# Reading a helix-and-strand binder against an MPN domain

## The surface being covered

The patch of target under this binder is mostly greasy, with charge at its margins. Pro76, Ala79, Ser80 and Phe83 line one side, and Pro125, Val128, Phe129 and Ala132 line another. Between them runs an exposed strand edge, Asn138 to His144, while Arg126 offers a positive charge. The target is an MPN domain-containing protein from Bacillota, and the binder is a 64-residue minibinder.

The structures are models, and every effect described here was calculated from predicted interfaces, not observed in an experiment.

Target sequence: MTTTDELRYIQAFARIIGVKEDAAIEYAERKGLNALVDNATQLLSTPVQREKHQAFLDLYRMSSTINTRNPIINSPEKASSYFHSVMDEIYDKEAFVVAFLNTKNRIIDHEVVSIGTINSSLVHPREVFRNAIINKANAVILCHNHPSGDLLTIV

Starting binder sequence: SRYILEIYMNEEKVRIDIYDVDEKRVIRSYLLDSDDDEEIMRIFNEYLRRGYIIEMRFVKGPIN

Co-folded model of the target and the binder:
């Protein structure tokens, strides 16, 4: 039996894509809710429906990307995973990453600060704090990238 | 082991905890006066250069 939330999801999908509500419900009940995302070809009969479904997929994937980029950092493991993902995109220069967190520990944004060699400038905690206020953050996490290695292999 | 620095700051004090992720406990703590800029910077930048993750939190109450 489809729950109230699942029914609302199916109804919204049908309205956005332009398929009949009862057809979407029947399809989801037979193939599973995920089929509306992963395997909707049999449900989509017109070019307009397929175009709308592709636009829906694009937004859906972007929402997942946004949540990955702005995760809740409520454990050291999540902090490590976040910085690994950011640092993988920085591999030609020495840098550090400053991530700003709201009161619920969700990443608001991050800033990559390139420092030439390791001796370019010292970072003062008071300046990190001032930047956090400017970015409306309640907390900050930082990590320094060495071009020659993974931050987790320095042990 | 993987370590994270947790830093708690107010107007009077800075506390720096070294948290061992694998053992899930604080293994070392520093308690410094907030105006001890040279020592705060030395500790902060030493761990920053080593590639440790540093978490900073700003507190309104007393720091133990």
């Amino acid at each position: 039996m489809t729950t109230t939330d699942e029914l609302r999801y199916i109804q919204a999908f049908a309205r956005i894509i332009g398929v009949k509500e009862d057809a979407a419900i029947e399809y989801a009940e037979r193939k599973g809710l995920n089929a509306l995302v992963d395997n909707a070809t049999q449900l989509l009969s017109t070019p307009v429906q397929r175009e709308k479904h592709q636009a829906f997929l694009d937004l859906y994937r972007m929402s997942s990307t946004i949540n990955t980029r702005n995760p809740i950092i409520n454990s050291p493991e999540k902090a490590s995973s976040y910085f690994h993902s950011v640092m993988d995109e920085i591999y030609d220069k020495e840098a550090f990453v400053v991530a700003f967190l709201n009161t619920k520990n969700r990443i608001i944004d991050h800033e990559v600060v390139s420092i030439g060699t390791i001796n370019s400038s010292l970072v003062h905690p008071r300046e990190v704090f001032r930047n956090a206020i400017i970015n409306k953050a309640n907390a900050v996490i930082l990590c320094h990238n060495h071009p020659s290695g993974d931050l987790l292999t320095i042990v | 082991s993987r370590y994270i620095l947790e830093i708690y700051m107010n107007e009077e004090k800075v506390r720096i905890d070294i948290y061992d992720v694998d053992e899930k406990r604080v293994i070392r703590s520093y308690l410094l006066d907030s105006d001890d800029d040279e020592e705060i910077m030395r500790i902060f930048n030493e761990y920053l250069r080593r590639g440790y993750i540093i978490e900073m939190r700003f507190v309104k109450g007393p720091i133990n």

The starting binder lays its strand 3 along the target's strand edge, where Ile54 and Met56 pair backbone to backbone with Leu142 and Val140. Helix 2 covers the Pro125 region, and helix 1 lies nearby. This is the first incumbent, the design against which the next is judged.

## Strand 3 and the turn before it

The first design carries Arg57Glu. In the incumbent, Arg57 sits on strand 3, hydrogen-bonds to target Asn105 and packs against Ala139. The edit is predicted to be harmful, so the incumbent stays. The model gives no pose reliable enough to show what Glu57 touches. A likely reason is that glutamate is shorter and reverses the charge, so it cannot simply replace arginine's reach.

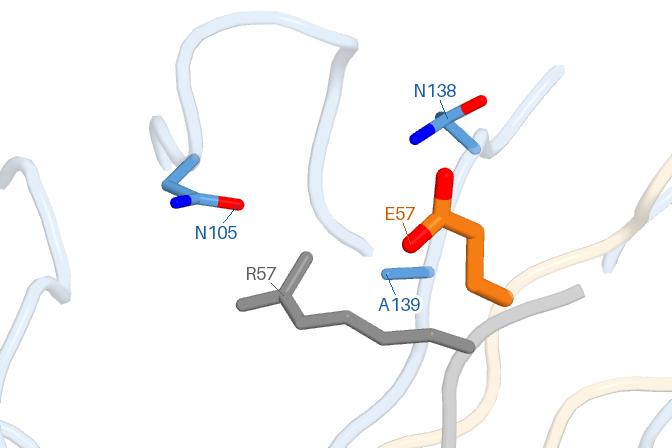
Close-up of Arg57Glu, with the old side chain in gray, the new one in orange, and target residues Asn105, Asn138 and Ala139 in blue. Dashes in these pictures mark polar contacts in a single prediction; the text goes by what most predictions agree on, which may be fewer bonds.

The next design changes three neighbors on the same strand: Ile54Tyr, Arg57Lys and Phe58Val. Ile54 packs on Leu142 as well as pairing with it, Arg57 holds Asn105, and Phe58 covers Phe129, Ala132, Asn138 and Val140. The calculation disfavors the trio, and the incumbent is kept. No dependable contacts emerge for the new residues. Tyrosine is bulkier and more polar than isoleucine, which may matter, but the three effects cannot be separated.

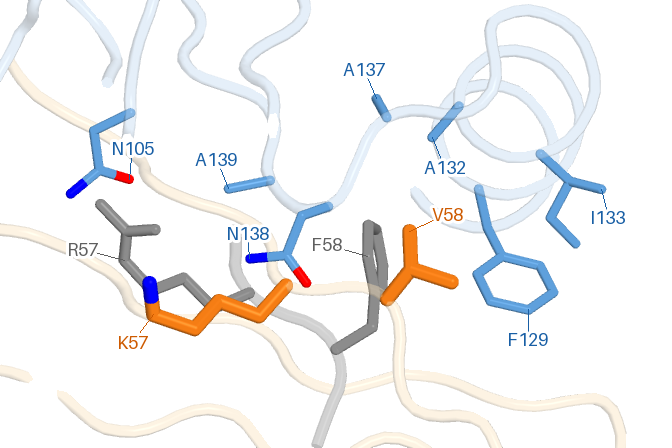
Close-up of Phe58Val and Arg57Lys, with target residues Asn105, Phe129, Ala132, Ile133, Ala137, Asn138 and Ala139.

Gly51Arg falls in the loop leading into strand 3. Glycine there only skims target Cys143, His144, Leu151 and Ile154. The arginine design scores below the incumbent, which remains in place, and its pose is too uncertain to interpret. The probable problem is size: a long, charged side chain has to fit where there was none.

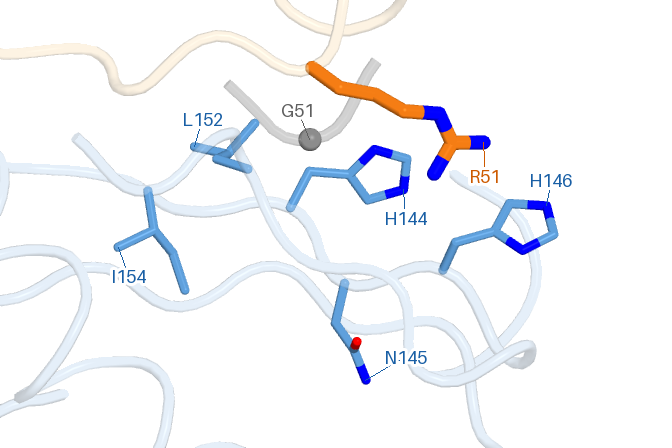
Close-up of Gly51Arg, with target residues His144, Asn145, His146, Leu152 and Ile154.

## Helix 2 facing strand 3

Met41Leu and Phe58Trp come together. Met41, on helix 2, packs on target His124, while Phe58 has the broad contacts already described. The pair is predicted to be harmless, neither better nor worse to any clear degree, and the incumbent stays. Leu41 reaches Leu122 and His124, Trp58 keeps only Phe129, and the binder's Asp37 gains a hydrogen bond to His124. Both new side chains remain hydrophobic, which may be why the surface accepts them.

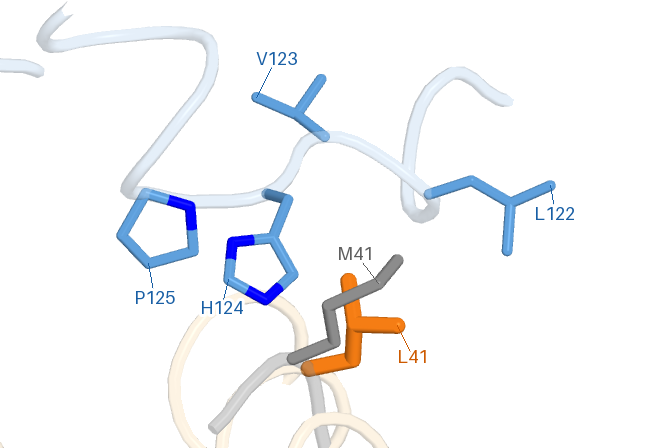
Close-up of Met41Leu, with target residues Leu122, Val123, His124 and Pro125.

Another combination joins Leu48Gln on helix 2 to Arg57Asn and Phe58Trp on strand 3. Leu48 packs on target Cys143 and His144, and its backbone also hydrogen-bonds to His144; Arg57 and Phe58 are as before. This design is disfavored, leaving the incumbent unchanged, and its contacts cannot be read with confidence. Glutamine puts a polar group where leucine was buried against the target, a plausible cost, though no single edit can be blamed.

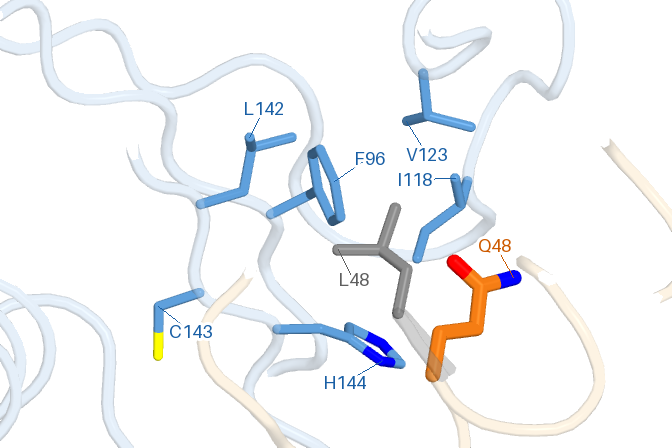
Close-up of Leu48Gln, with target residues Phe96, Ile118, Val123, Leu142, Cys143 and His144.

## Helix 1 and the loops

Met9Lys and Val21Ile alter two residues that each rest on a proline: Met9, on helix 1, against Pro125, and Val21, in a loop, against Pro76. Together they are predicted to be harmful, and the incumbent holds. No trustworthy pose shows the replacements. Lysine brings a charge to a nonpolar contact, whereas isoleucine is a mild change from valine, so the first edit is the likelier culprit, but that is untested.

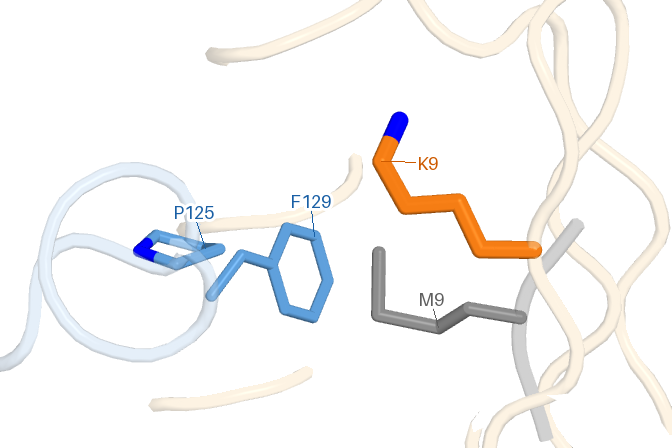
Close-up of Met9Lys, with target residues Pro125 and Phe129.

Ser34Glu lies in the loop before helix 2, where the serine's backbone hydrogen-bonds to target Arg126. The calculation finds the edit harmless but no improvement, so it is not carried forward. Glu34 keeps the backbone bond and adds a salt bridge to Arg126, and Asp37 now touches His124. Opposite charges suit each other here; the contacts do not explain why they bring no net gain.

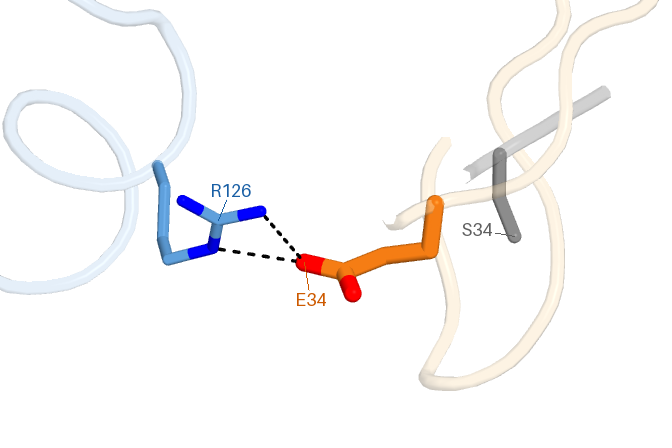
Close-up of Ser34Glu, with target residue Arg126.

Tyr8Phe removes one hydroxyl from helix 1, at a residue with no lasting target contact. It is predicted to be helpful and becomes the new incumbent. Phe8 lies just within reach of Ile133, and the whole binder shifts. Tyr19, Val21 and Lys24 pick up Ala79, Ser80 and Glu77, while Ile4, Leu48 and Met56 give up Pro76, His144 and Pro125. Losing a polar group near a hydrophobic surface probably helps, though the shift blurs the cause.

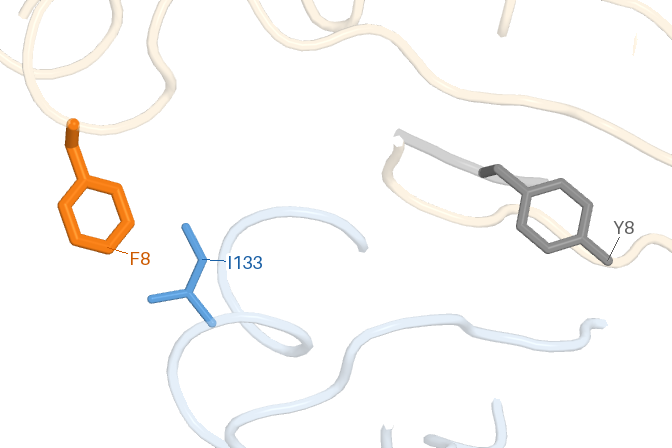
Close-up of Tyr8Phe, the old binder laid onto the new pose, with target residue Ile133.

## The outer face of helix 2 and the middle of strand 3

The next design pairs Met41Lys with Glu55Phe. In the shifted pose Met41 touches Leu122, His124 and Pro125, and Glu55, on strand 3, packs on Ile141. The result scores level with the incumbent, which is retained. Lys41 keeps only His124, while Phe55 spreads over Ile73, Ala79, Leu101 and Ile141. Tyr19 and Lys24, however, lose Ala79 and Glu77, so the phenylalanine's added hydrophobic contact may be offset by losses around it.

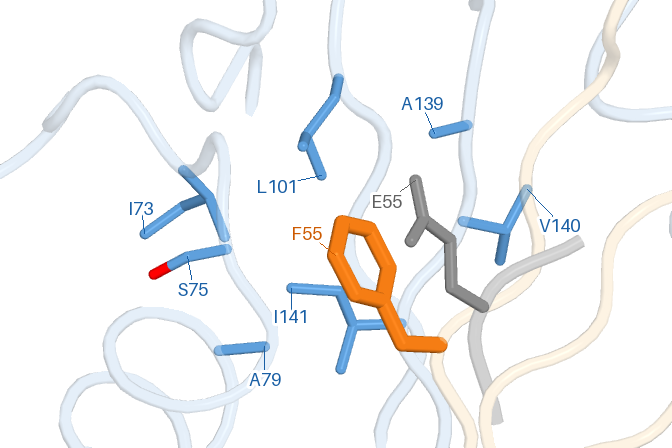
Close-up of Glu55Phe, with target residues Ile73, Ser75, Ala79, Leu101, Ala139, Val140 and Ile141.

Met41Lys then appears alone, replacing the same methionine and its three contacts. By itself it is predicted to be harmless, with no real change, and the incumbent stays. Lys41 rests on Pro125 alone, and the side chain of Arg49 gains a hydrogen bond to the backbone of Asn119. Lysine's long aliphatic stretch can still cover a proline, which may be why the charge is tolerated.

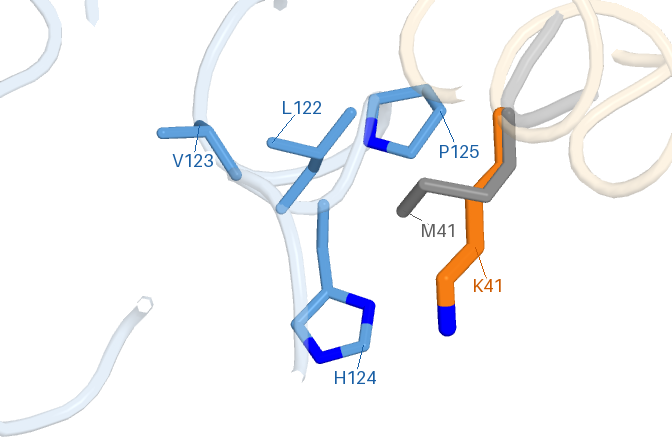
Close-up of Met41Lys, with target residues Leu122, Val123, His124 and Pro125.

## Both helices and strand 1

Asn10Arg, Phe44Met and Asn45Arg arrive as a set. Asn10, on helix 1, has no steady partner; on helix 2, Phe44 packs on Pro125 and Leu142, and Asn45 comes close to Leu122. The calculation favors the set, which becomes the incumbent. Arg10 still has no stable contact, Met44 keeps Pro125, and Arg45 now packs on Leu122. Leu5 also gains Arg130, and Met56 gains Leu142. Arginine's greater length plausibly helps at position 45, but the edits are not separated.

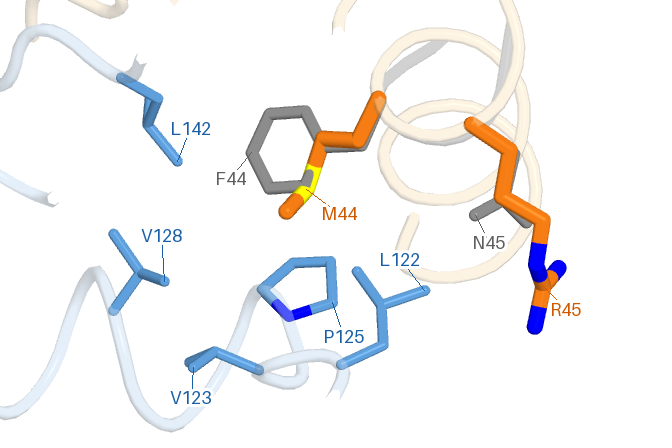
Close-up of Phe44Met and Asn45Arg, with target residues Leu122, Val123, Pro125, Val128 and Leu142.

Val14Gln changes a strand 1 residue that packs on target Phe129. This edit is predicted to be strongly harmful, and the incumbent is kept. The model offers no firm placement for Gln14. Swapping a compact hydrophobic side chain for a polar one against an aromatic ring is the likely fault.

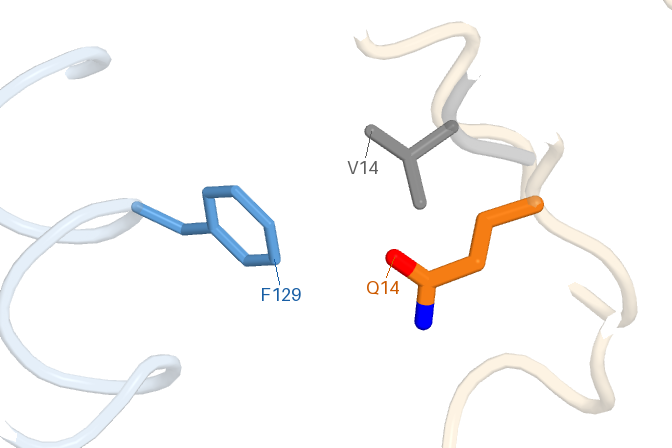
Close-up of Val14Gln, the variant laid onto the earlier design's pose, with target residue Phe129.

Ser34Ala and Met41Lys are made together. Ser34 lies near Phe129 without firm contact, and Met41 again covers Leu122, His124 and Pro125. The pair scores above the incumbent and replaces it. Ala34 sits much as serine did, and Lys41 packs on Val123 and Pro125. Met9 gains Arg126, while Leu5 loses Ile133 and Asp37 loses His124. The lysine was neutral alone in an earlier background, so alanine may contribute, but this remains unproven.

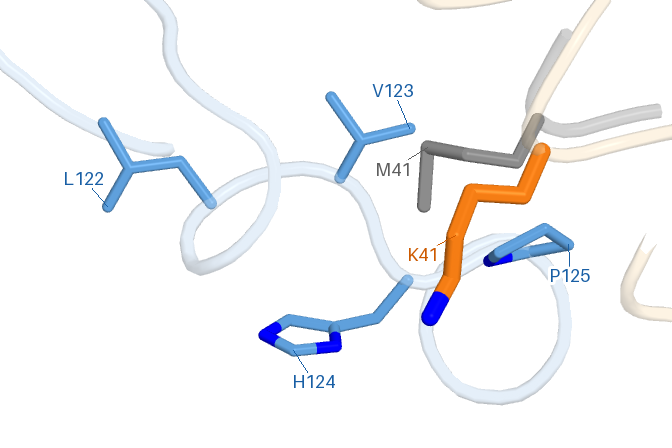
Close-up of Met41Lys, with target residues Leu122, Val123, His124 and Pro125.

## The end of strand 3 and its surroundings

Phe58Leu is a single edit at a residue that now packs on Phe129 and pairs backbone to backbone with Asn138. It is predicted to be very harmful, and the incumbent stands. Leu58 still packs on Phe129, but the pairing with Asn138 is gone. Leu5 gains Ile133 and Met9 loses Arg126. The lost backbone bond is a possible reason for so large a drop.

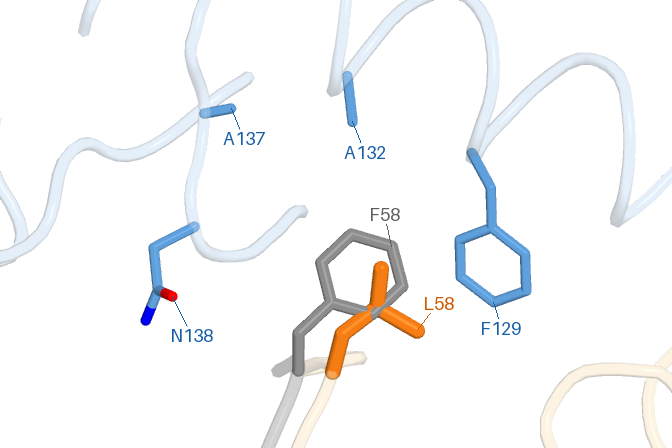
Close-up of Phe58Leu, with target residues Phe129, Ala132, Ala137 and Asn138.

The same Phe58Leu returns with Asp22Glu, in a loop, and Asp37Gly, on helix 2. Asp22 has no steady contact, Asp37 packs on Pro125 and Arg126, and Phe58 is as just described. This design, too, falls far below the incumbent and is not adopted. Glu22 edges near Val155, Gly37 hardly meets Pro125, and Leu58 again lacks the Asn138 pairing. Binder Arg2 also approaches Arg126, an unfavorable meeting of like charges. Since Phe58Leu alone is comparably disfavored, the other two edits cannot be judged.

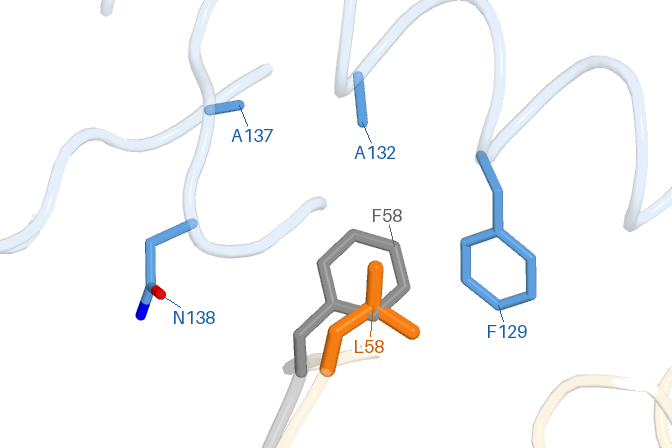
Close-up of Phe58Leu in the triple edit, with target residues Phe129, Ala132, Ala137 and Asn138.

Lys41Met and Arg45Asn revisit helix 2. Lys41 packs on Val123 and Pro125, and Arg45 on Ser120 and Val123. The calculation disfavors the pair, so both original residues remain in the incumbent. Met41 takes up His124 and Pro125, but Asn45 holds nothing steadily. Asp37 gains a salt bridge with Arg126, and Met9 loses its contact there. Asparagine's shorter reach is a reasonable suspect, although the edits were tried only together.

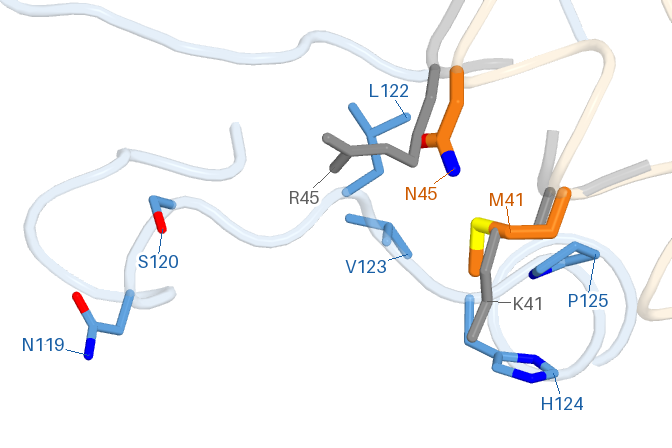
Close-up of Lys41Met and Arg45Asn, with target residues Asn119, Ser120, Leu122, Val123, His124 and Pro125.

## The loop before helix 2, and strand 3 again

Asp35Ser replaces a loop residue that has no steady target contact. The edit is predicted to be helpful, and its design becomes the incumbent. Ser35 touches nothing either. Elsewhere, Ile4 and Leu5 gain Ile133 and Phe8 gains Phe129, while Asp37 loses Arg126. These contacts accompany the improvement, but they do not show how a distant loop edit produces it.

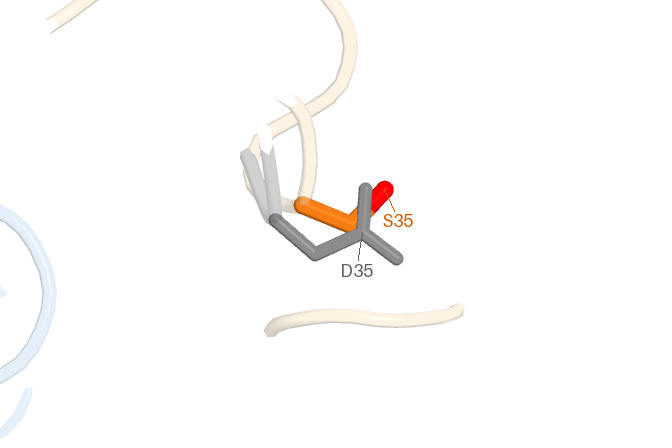
Close-up of Asp35Ser, with no target residue close enough to be drawn.

Glu55Phe is now tried alone, at the strand 3 position that packs on Ile141. It scores below the incumbent, which keeps its glutamate. Phe55 covers Pro76, Ala79 and Ile141, yet Tyr19 and Ile53 lose Ala79, and Lys24 loses Glu77. The large ring probably crowds neighbors that used the same patch.

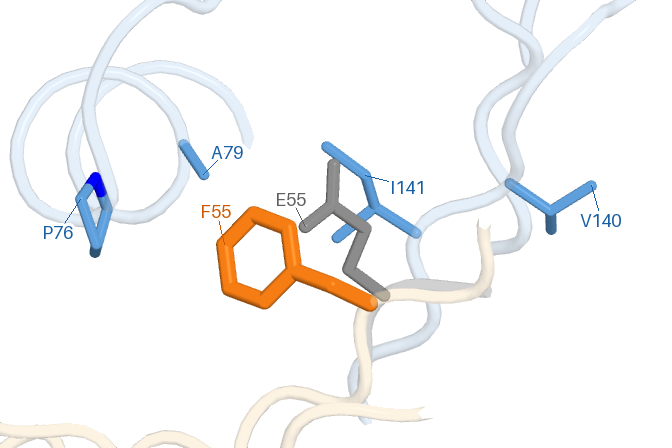
Close-up of Glu55Phe, with target residues Pro76, Ala79, Val140 and Ile141.

Phe58Val returns to the end of strand 3, this time alone. Phe58 now packs on Phe129, Ala132, Ala137, Asn138 and Ala139, and pairs with Asn138. The edit is predicted to be harmless, with little change either way, and the incumbent keeps its phenylalanine. Val58 loses the side-chain packing but retains the backbone pairing. That pairing may be what matters most here, since the leucine designs lack it.

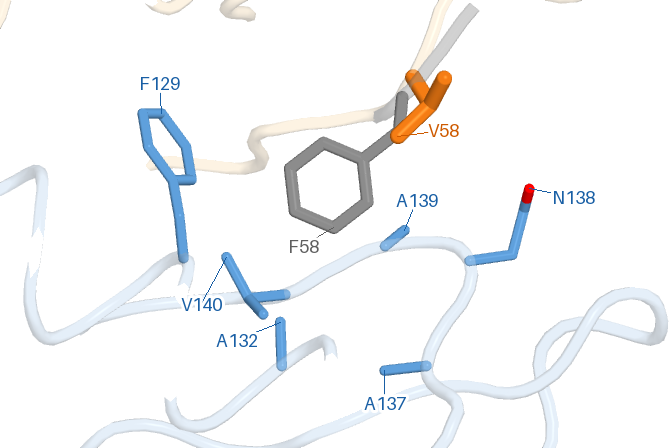
Close-up of Phe58Val, with target residues Phe129, Ala132, Ala137, Asn138, Ala139 and Val140.

The best design overall is therefore the one that Asp35Ser completes. It also carries Tyr8Phe, Asn10Arg, Ser34Ala, Met41Lys, Phe44Met and Asn45Arg, and is predicted to be far better than the starting binder.

Final binder sequence: SRYILEIFMREEKVRIDIYDVDEKRVIRSYLLDASDDEEIKRIMREYLRRGYIIEMRFVKGPIN

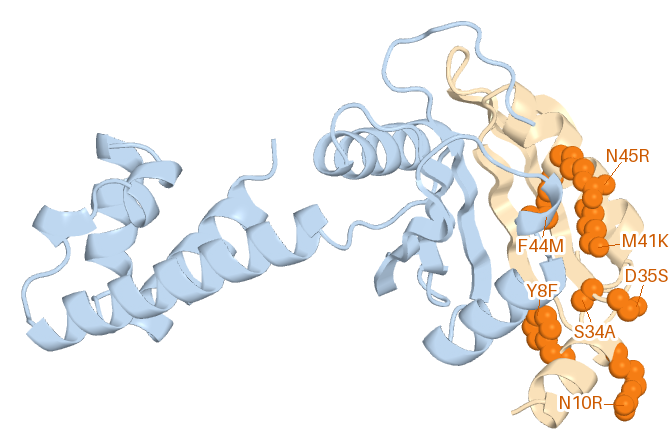
The whole final complex, with the target in pale blue, the binder in pale orange, and the side chains that differ from the start as orange spheres.

## What this target wants from a binder

The predictions favor a strand laid along target residues Asn138 to Leu142, flanked by hydrophobic side chains. At the end of that strand, position 58 accepts valine in place of phenylalanine but not leucine, so keeping the backbone pairing with Asn138 seems to count for more than an aromatic ring. Arg57 is best left to reach Asn105: glutamate is disfavored alone, while lysine and asparagine were tried only in disfavored combinations.

Around Phe129 and Ile133, the predictions favor nonpolar residues: Val14, which does not tolerate glutamine, and Phe8, which improves on tyrosine. Leu48 probably belongs in the same class, though its glutamine edit had company. On helix 2, position 41 tolerates lysine as well as methionine beside Pro125, and a long arginine at 45 looks useful, though it was never isolated.

What to avoid is bulk at Gly51, polar groups facing Phe129, and a large ring at position 55, which is disfavored alone though harmless in an earlier pairing with Met41Lys. Residues off the interface deserve attention too: serine at 35 is favored without touching the target, for reasons the models leave open.